The target is a HIT domain-containing protein from Candidatus Marsarchaeota group 2.

Target sequence: MKNLWAPWRMVYVESWSESPNGCFLCDAAGNPSREKLVLERNPHALAILNLYPYNPGHLLVAPVRHVDDFSLLGEEESVGLYRTLLKWIGQVKSRLKPDGLNVGVNIGVAGGAGLPQHLHIHVVPRWRGDTDFMPIVASTKVMPELLESTYQKLTQDS

Starting minibinder sequence: QVSEEEYDNIDLAVLFRLALRRLSAGPAFFSFDDDGDLTIRSNDRRIELRQFSDGRARLRIYDNDQ

All structures and binding effects described here are computed predictions; none come from measurements.

The first mutant carries Ala25Pro, in a binder loop where alanine only grazes target Ile107. Should the binder carry this mutation, its affinity is predicted to hold steady, so the starting design remains the parent, the design on which mutants are built and against which they are compared. Proline brushes target Ile107 and Gly108, apparently too lightly to matter.

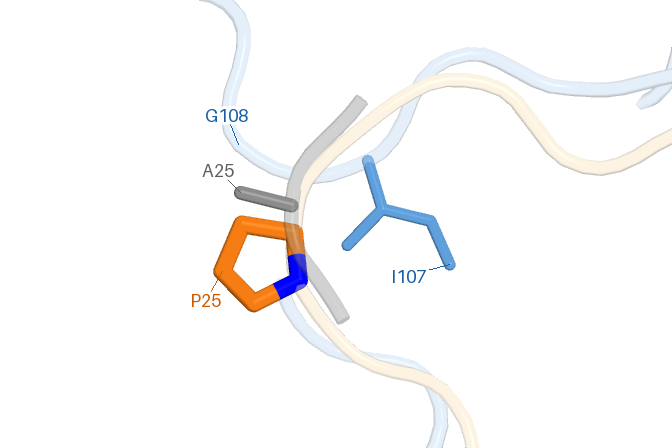
Ala25Pro beside target Ile107 and Gly108, with the old side chain gray, the new one orange and target residues blue. Dashes in these pictures mark polar contacts in a single prediction; the text goes by what most predictions agree on, which may be fewer bonds.

Arg17Tyr replaces a residue of the binder's first helix that hydrogen-bonds to the backbone of target Leu73 and rests against Gly74, Glu75 and Ser78. Owing to this mutation, the modelled complex strengthens, and the mutant becomes the parent. Tyrosine gives up the hydrogen bond but keeps the packing, and its flat ring may cover this patch better than flexible arginine. Elsewhere, binder Phe16 reaches target Leu81, and the backbone of binder Gly36 hydrogen-bonds to target Tyr82.

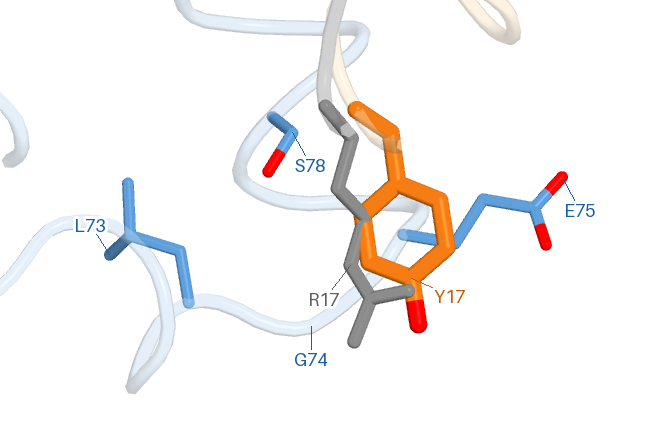
Arg17Tyr with target Leu73, Gly74, Glu75 and Ser78.

Val14Asp, Gly26Asp and Phe32Ile are introduced together. Val14 skims target Glu75 and Val79, loop residue Gly26 makes a backbone hydrogen bond with target Ile107, and Phe32, on the binder's second strand, lies against target Leu85, Leu86 and Ile89. Taken together, the mutations appear to strongly disfavor predicted binding. No reliable complex emerges. Possible causes include a negative charge near Glu75, a less pliable loop and poorer filling of a hydrophobic patch.

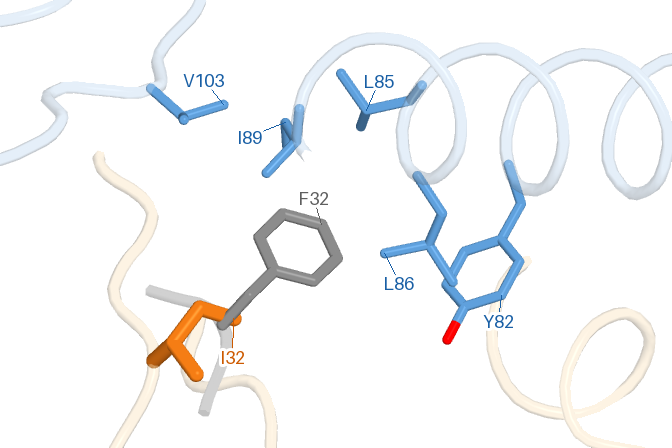
Phe32Ile, overlaid on the parent's pose, with target Tyr82, Leu85, Leu86, Ile89 and Val103.

Ala13Ser, Val14Tyr and Leu20Lys all alter the first helix, where Ala13 meets target Val79 and Tyr82, Val14 lies at the margin, and Leu20 contacts target Phe70. The combination is predicted to be highly unfavorable for binding. The binder's placement becomes uncertain, perhaps because a hydroxyl and a charge now occupy positions facing nonpolar side chains.

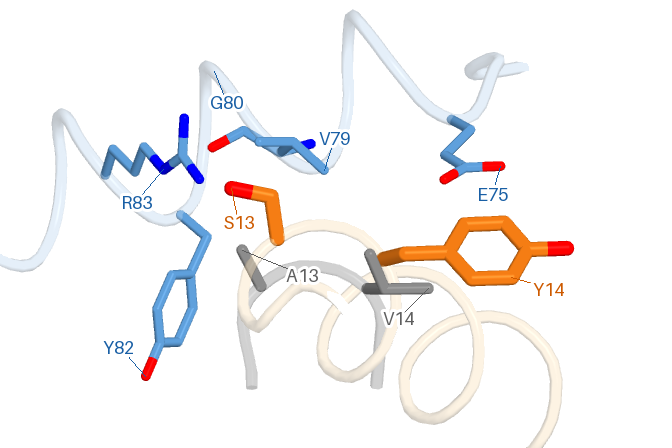
Ala13Ser and Val14Tyr, overlaid on the parent's pose, near target Glu75, Val79, Tyr82 and Arg83.

Ala25Pro is next made in the Tyr17 parent, whose alanine still only grazes target Ile107. Per the calculations, it appears to be neutral and is not retained. Proline makes the same faint contact, suggesting that the loop accepts its rigid ring without profiting from it.

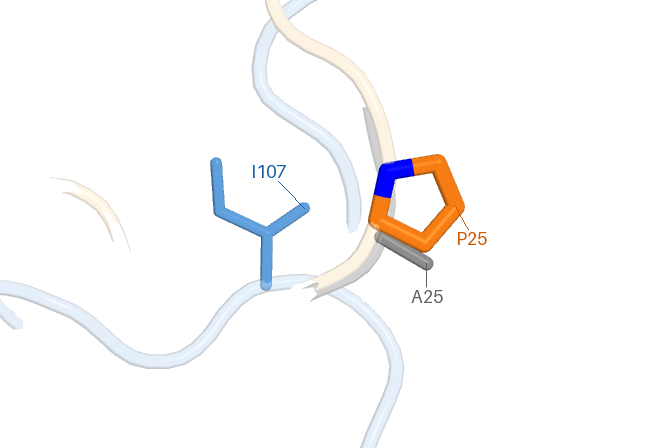
Ala25Pro beside target Ile107.

Phe16Leu, Tyr17Thr and Ser24Thr change the phenylalanine against target Leu81 and Tyr82, the tyrosine over target Gly74, Glu75 and Ser78, and a loop serine at the edge of target Ile107. Should the binder carry all three, its affinity is expected to fall sharply. Leu16 keeps only Tyr82 and Thr17 only Ser78, while Thr24 stays peripheral. Binder Leu12 loses target Tyr82, and binder Phe30 loses target Leu85 and Ile121 while gaining Gly104. The smaller helix side chains probably leave the surface underfilled.

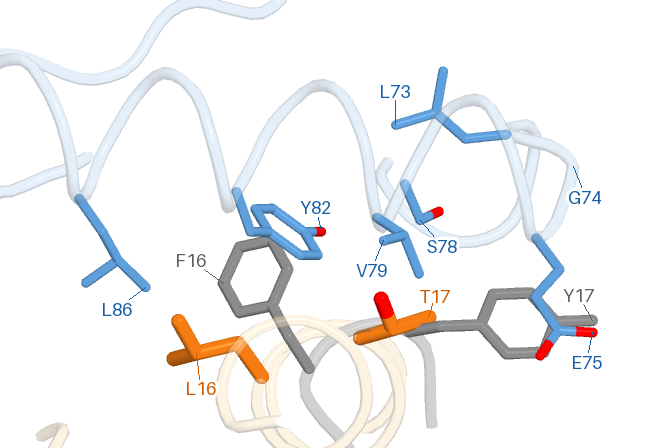
Tyr17Thr and Phe16Leu near target Gly74, Glu75, Ser78 and Tyr82.

Another mutant combines Val14Asn, the reversion Tyr17Arg and Pro27His. Besides the marginal valine and the closely packed tyrosine, it changes a strand proline that skims target Val105 and Asn106. Owing to these mutations, the modelled complex weakens greatly. His27 hydrogen-bonds to target Asn3 and Asn106, and Asn14 remains marginal, but Arg17 covers only target Glu75 and Ser78. The Phe16 and Gly36 contacts that arrived with tyrosine vanish, and binder Phe32 loses target Leu85. The new polar bonds apparently cannot offset the lost packing.

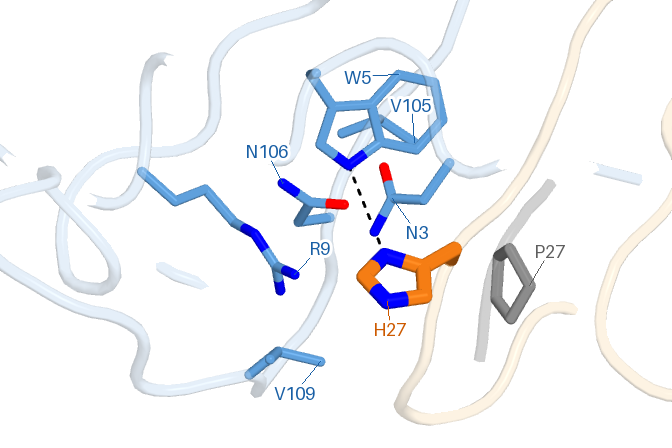
Pro27His near target Asn3, Val105 and Asn106.

Ala28Ser affects a residue of the second strand whose backbone hydrogen-bonds to that of target Val105. Taken on its own, it appears to be binding-neutral in the model, and the parent is unchanged. Serine preserves the bond, as expected for strand pairing made through main-chain atoms, and adds nothing further.

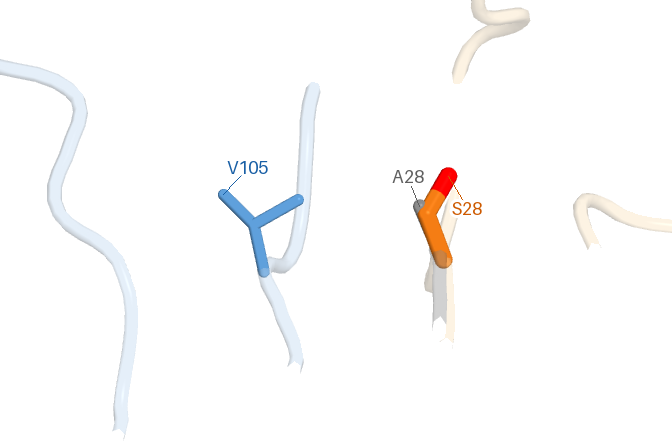
Ala28Ser with target Val105.

Phe29Met, Phe30Val and Phe32His lie on the same strand. Phe29 brushes target Val103 and Gly104; Phe30 pairs with the backbone of target Val103 and nestles among Leu85, Val103, Val105 and Ile121; Phe32 covers target Leu85, Leu86 and Ile89. This set is predicted to be very unfavorable for binding. No dependable binding mode is found, plausibly because small valine and polar histidine are poor substitutes for phenyl rings on so hydrophobic a surface.

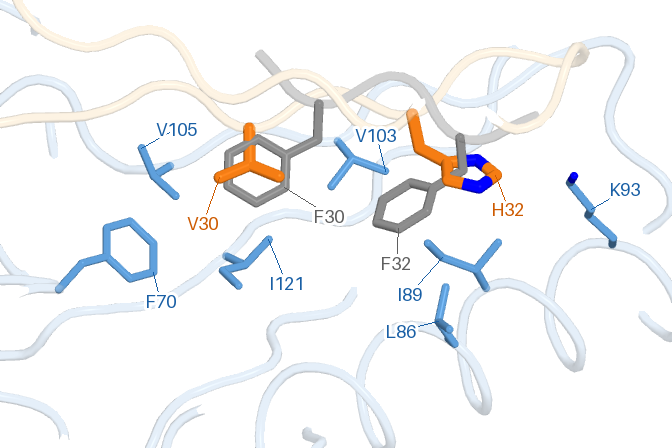
Phe30Val and Phe32His near target Leu86, Ile89, Val103, Val105 and Ile121.

Leu12Met, Ala13Pro and Ala28Val change two helix residues resting on target Tyr82, the second also on Val79, and the alanine paired with target Val105. Per the calculations, the trio appears to boost binding, and this mutant becomes the parent. Met12 and Pro13 keep their predecessors' contacts, with proline probably tolerated because it sits near the start of the helix. Val28 keeps the backbone bond and adds packing against target Val105 and Ile107. A branched, nonpolar side chain suits a strand and these neighbors, although its contribution is not isolated. The predicted gain comes despite the loss of the salt bridge from binder Asp11 to target Arg83 and of the Gly36 hydrogen bond. Binder Phe30 also trades target Leu85 for Gly104.

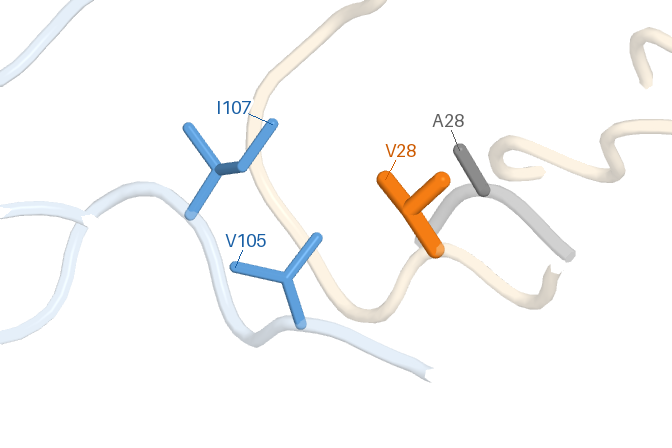
Ala28Val with target Val105 and Ile107.

Ser24Leu replaces the loop serine that lightly touches target Ile107. Should the binder carry it, its predicted affinity will stay about the same, so it is not carried forward. Although binder Arg21 now packs against target Ser71, the leucine itself stays peripheral, seemingly too distant to bury its added bulk.

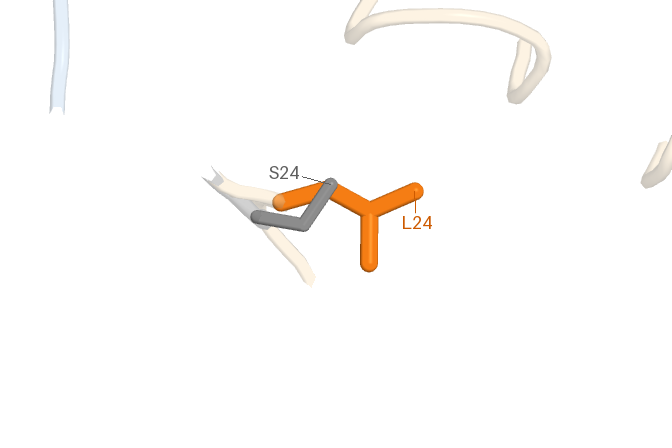
Ser24Leu, with no target residue close enough to be drawn.

Leu20Lys, Arg21Tyr and Gly36Ser alter the leucine on target Phe70, the arginine that hydrogen-bonds to the backbone of target Ser71, and a third-strand glycine now only grazing target Tyr82. Owing to these mutations, the complex is predicted to weaken markedly. Lys20 still lies against Phe70 and bonds to the backbones of target Phe70 and Leu73, but Tyr21 merely brushes Leu73 and Ser36 has no lasting contact. Binder Phe29 loses the contact it has with target Trp8 in this parent, and binder Phe30 loses target Gly104 and Ile121. Burying the lysine's charge may cost more than its bonds return.

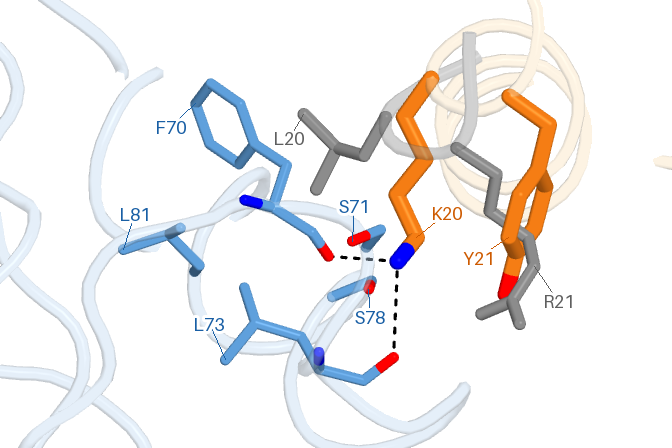
Leu20Lys and Arg21Tyr near target Phe70, Ser71 and Leu73.

Arg21Phe, Leu23Val and Pro27Gly replace the arginine bonded to target Ser71, a loop leucine resting on target Ile107, and the proline beside target Val105 and Asn106. Taken together, they appear to disfavor binding in the model. Phe21 leans on Ser71 without a hydrogen bond, the shorter Val23 hardly reaches target Phe70 and Ile107, and Gly27 remains marginal. Binder Phe30 gains target Phe70, which seemingly does not make up for these losses or for a more flexible backbone.

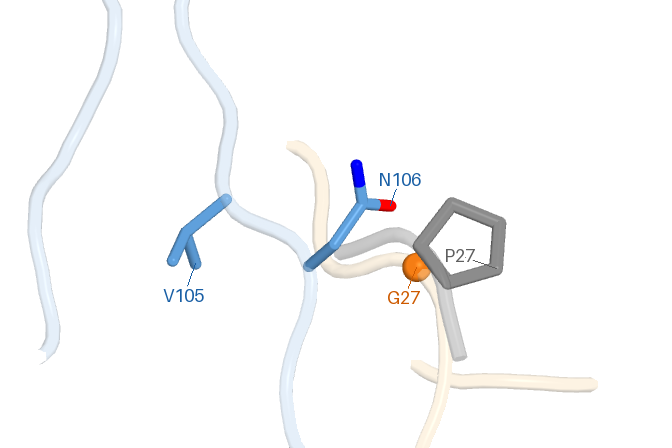
Pro27Gly with target Val105 and Asn106.

Phe29Met, on its own, replaces the strand residue lying against target Trp8. It is predicted to be neutral for binding and is not kept. Methionine loses Trp8 and only skims target Val103 and Gly104, implying that this aromatic contact contributes little.

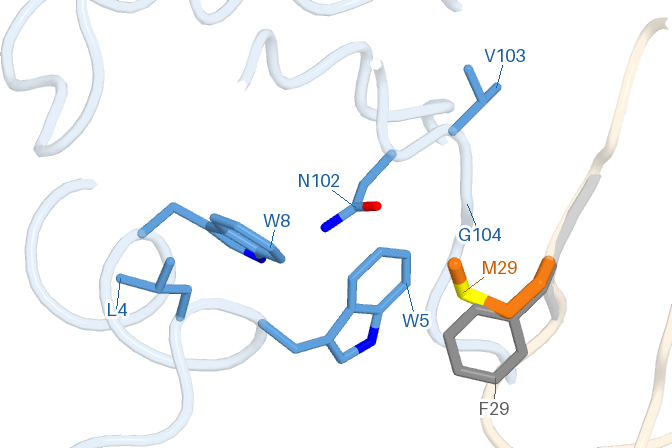
Phe29Met near target Trp8, Val103 and Gly104.

Phe16Tyr adds a hydroxyl to the helix residue packed against target Leu81 and Tyr82. Per the calculations, it appears to compromise binding severely. Tyr16 keeps Tyr82 but loses Leu81, while binder Leu23 picks up target Phe70. The likely explanation is a snug, nonpolar site with neither room nor a good partner for the hydroxyl.

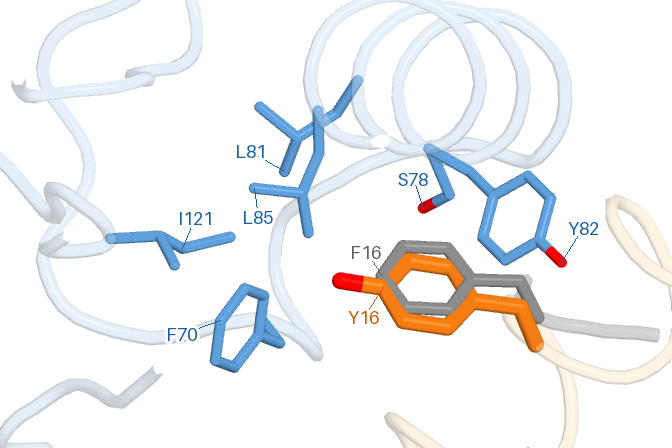
Phe16Tyr among target Phe70, Ser78, Leu81, Tyr82, Leu85 and Ile121.

Ala25Pro is also made in the current parent, where alanine again lies at the fringe of target Ile107. Should the binder carry it, its affinity is expected to be essentially unchanged, and the parent stands. Proline once more adds no substantial contact.

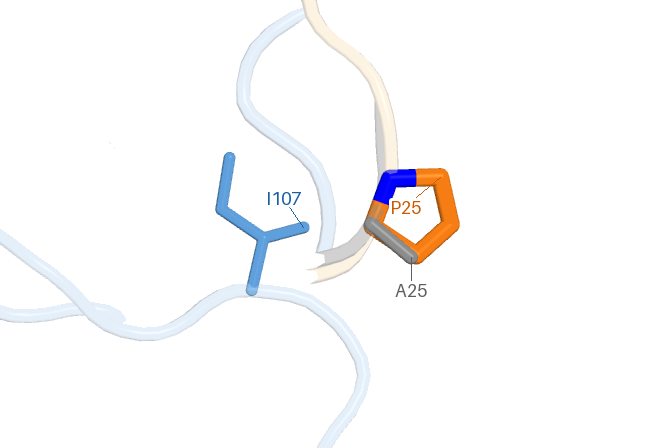
Ala25Pro next to target Ile107.

Tyr17Phe, Phe29Tyr and Phe30His change the rings on target Gly74, Glu75 and Ser78, on target Trp8, and on target Val103, Gly104, Val105 and Ile121, respectively. Owing to these mutations, the modelled complex weakens drastically. It has no trustworthy arrangement. Polar histidine in the hydrophobic site of Phe30 is a plausible cause, but the other mutations cannot be excluded.

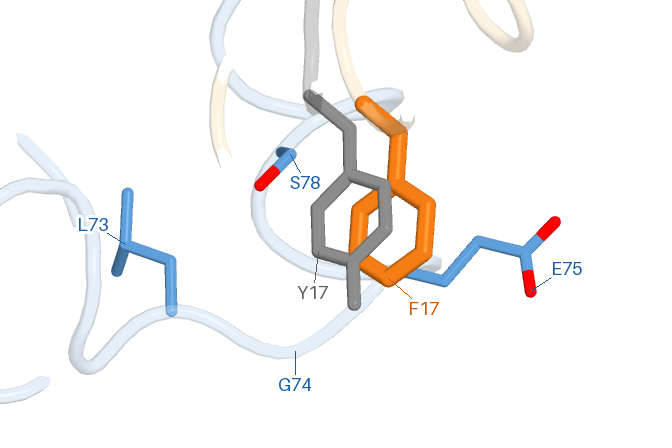
Tyr17Phe with target Leu73, Gly74, Glu75 and Ser78.

Pro13Leu, Ala25Thr and Leu38Asn replace the proline against target Val79 and Tyr82, the alanine near target Ile107, and a third-strand leucine that just reaches target Tyr82. Taken together, they appear to disfavor predicted binding heavily. The binder cannot be placed with confidence, so contacts offer no explanation. Leucine may crowd position 13, or asparagine may unsettle the binder's own fold.

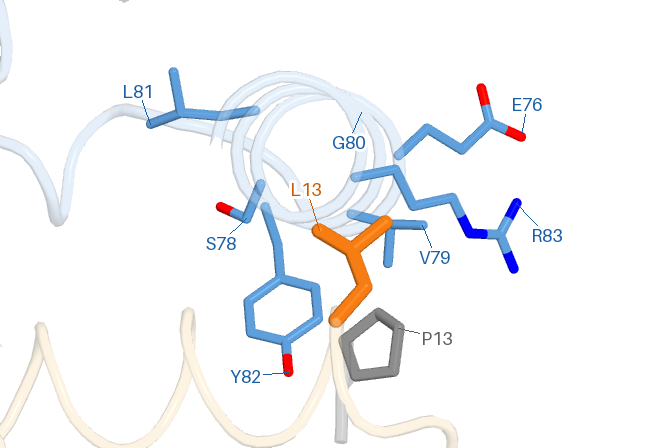
Pro13Leu, overlaid on the parent's pose, near target Val79, Tyr82 and Arg83.

The best design overall carries Leu12Met, Ala13Pro, Arg17Tyr and Ala28Val. It is predicted to bind far better than the starting design, with a confidently modelled interface.

Final minibinder sequence: QVSEEEYDNIDMPVLFYLALRRLSAGPVFFSFDDDGDLTIRSNDRRIELRQFSDGRARLRIYDNDQ

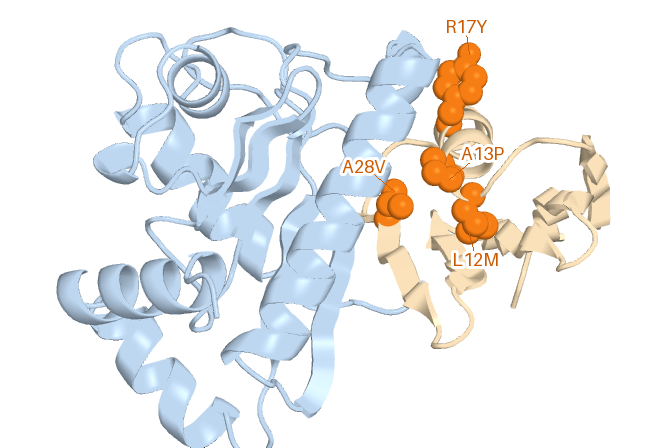
The final complex, with the target pale blue, the binder pale orange and side chains that differ from the start as orange spheres.

The predictions favor a binder that lays a helix along the target's helical surface and pairs a strand with target Val103 and Val105. On the binder helix, they favor phenylalanine at 16 against target Leu81 and Tyr82, and tyrosine at 17 over Gly74, Glu75 and Ser78; both preferences rest on single mutations. Evidence from combined mutations supports a nonpolar residue at 12 and a compact one at 13 against target Tyr82, leucine at 20 on Phe70, and arginine at 21 bonding to Ser71.

In the binder's loop and strand, similarly indirect evidence favors Leu23 and Gly26 beside target Ile107, Val28 against Val105 and Ile107, and phenylalanines at 30 and 32 to fill the hydrophobic surface formed by target Val103, Val105, Ile121, Leu85, Leu86 and Ile89. Binder positions 24, 25 and 29 tolerate the single substitutions tried, without predicted gain. The predictions argue against a hydroxyl on the ring at 16, against shrinking the aromatic side chains at 16, 17, 30 and 32, and against trading nonpolar packing for polar groups, even when new hydrogen bonds form.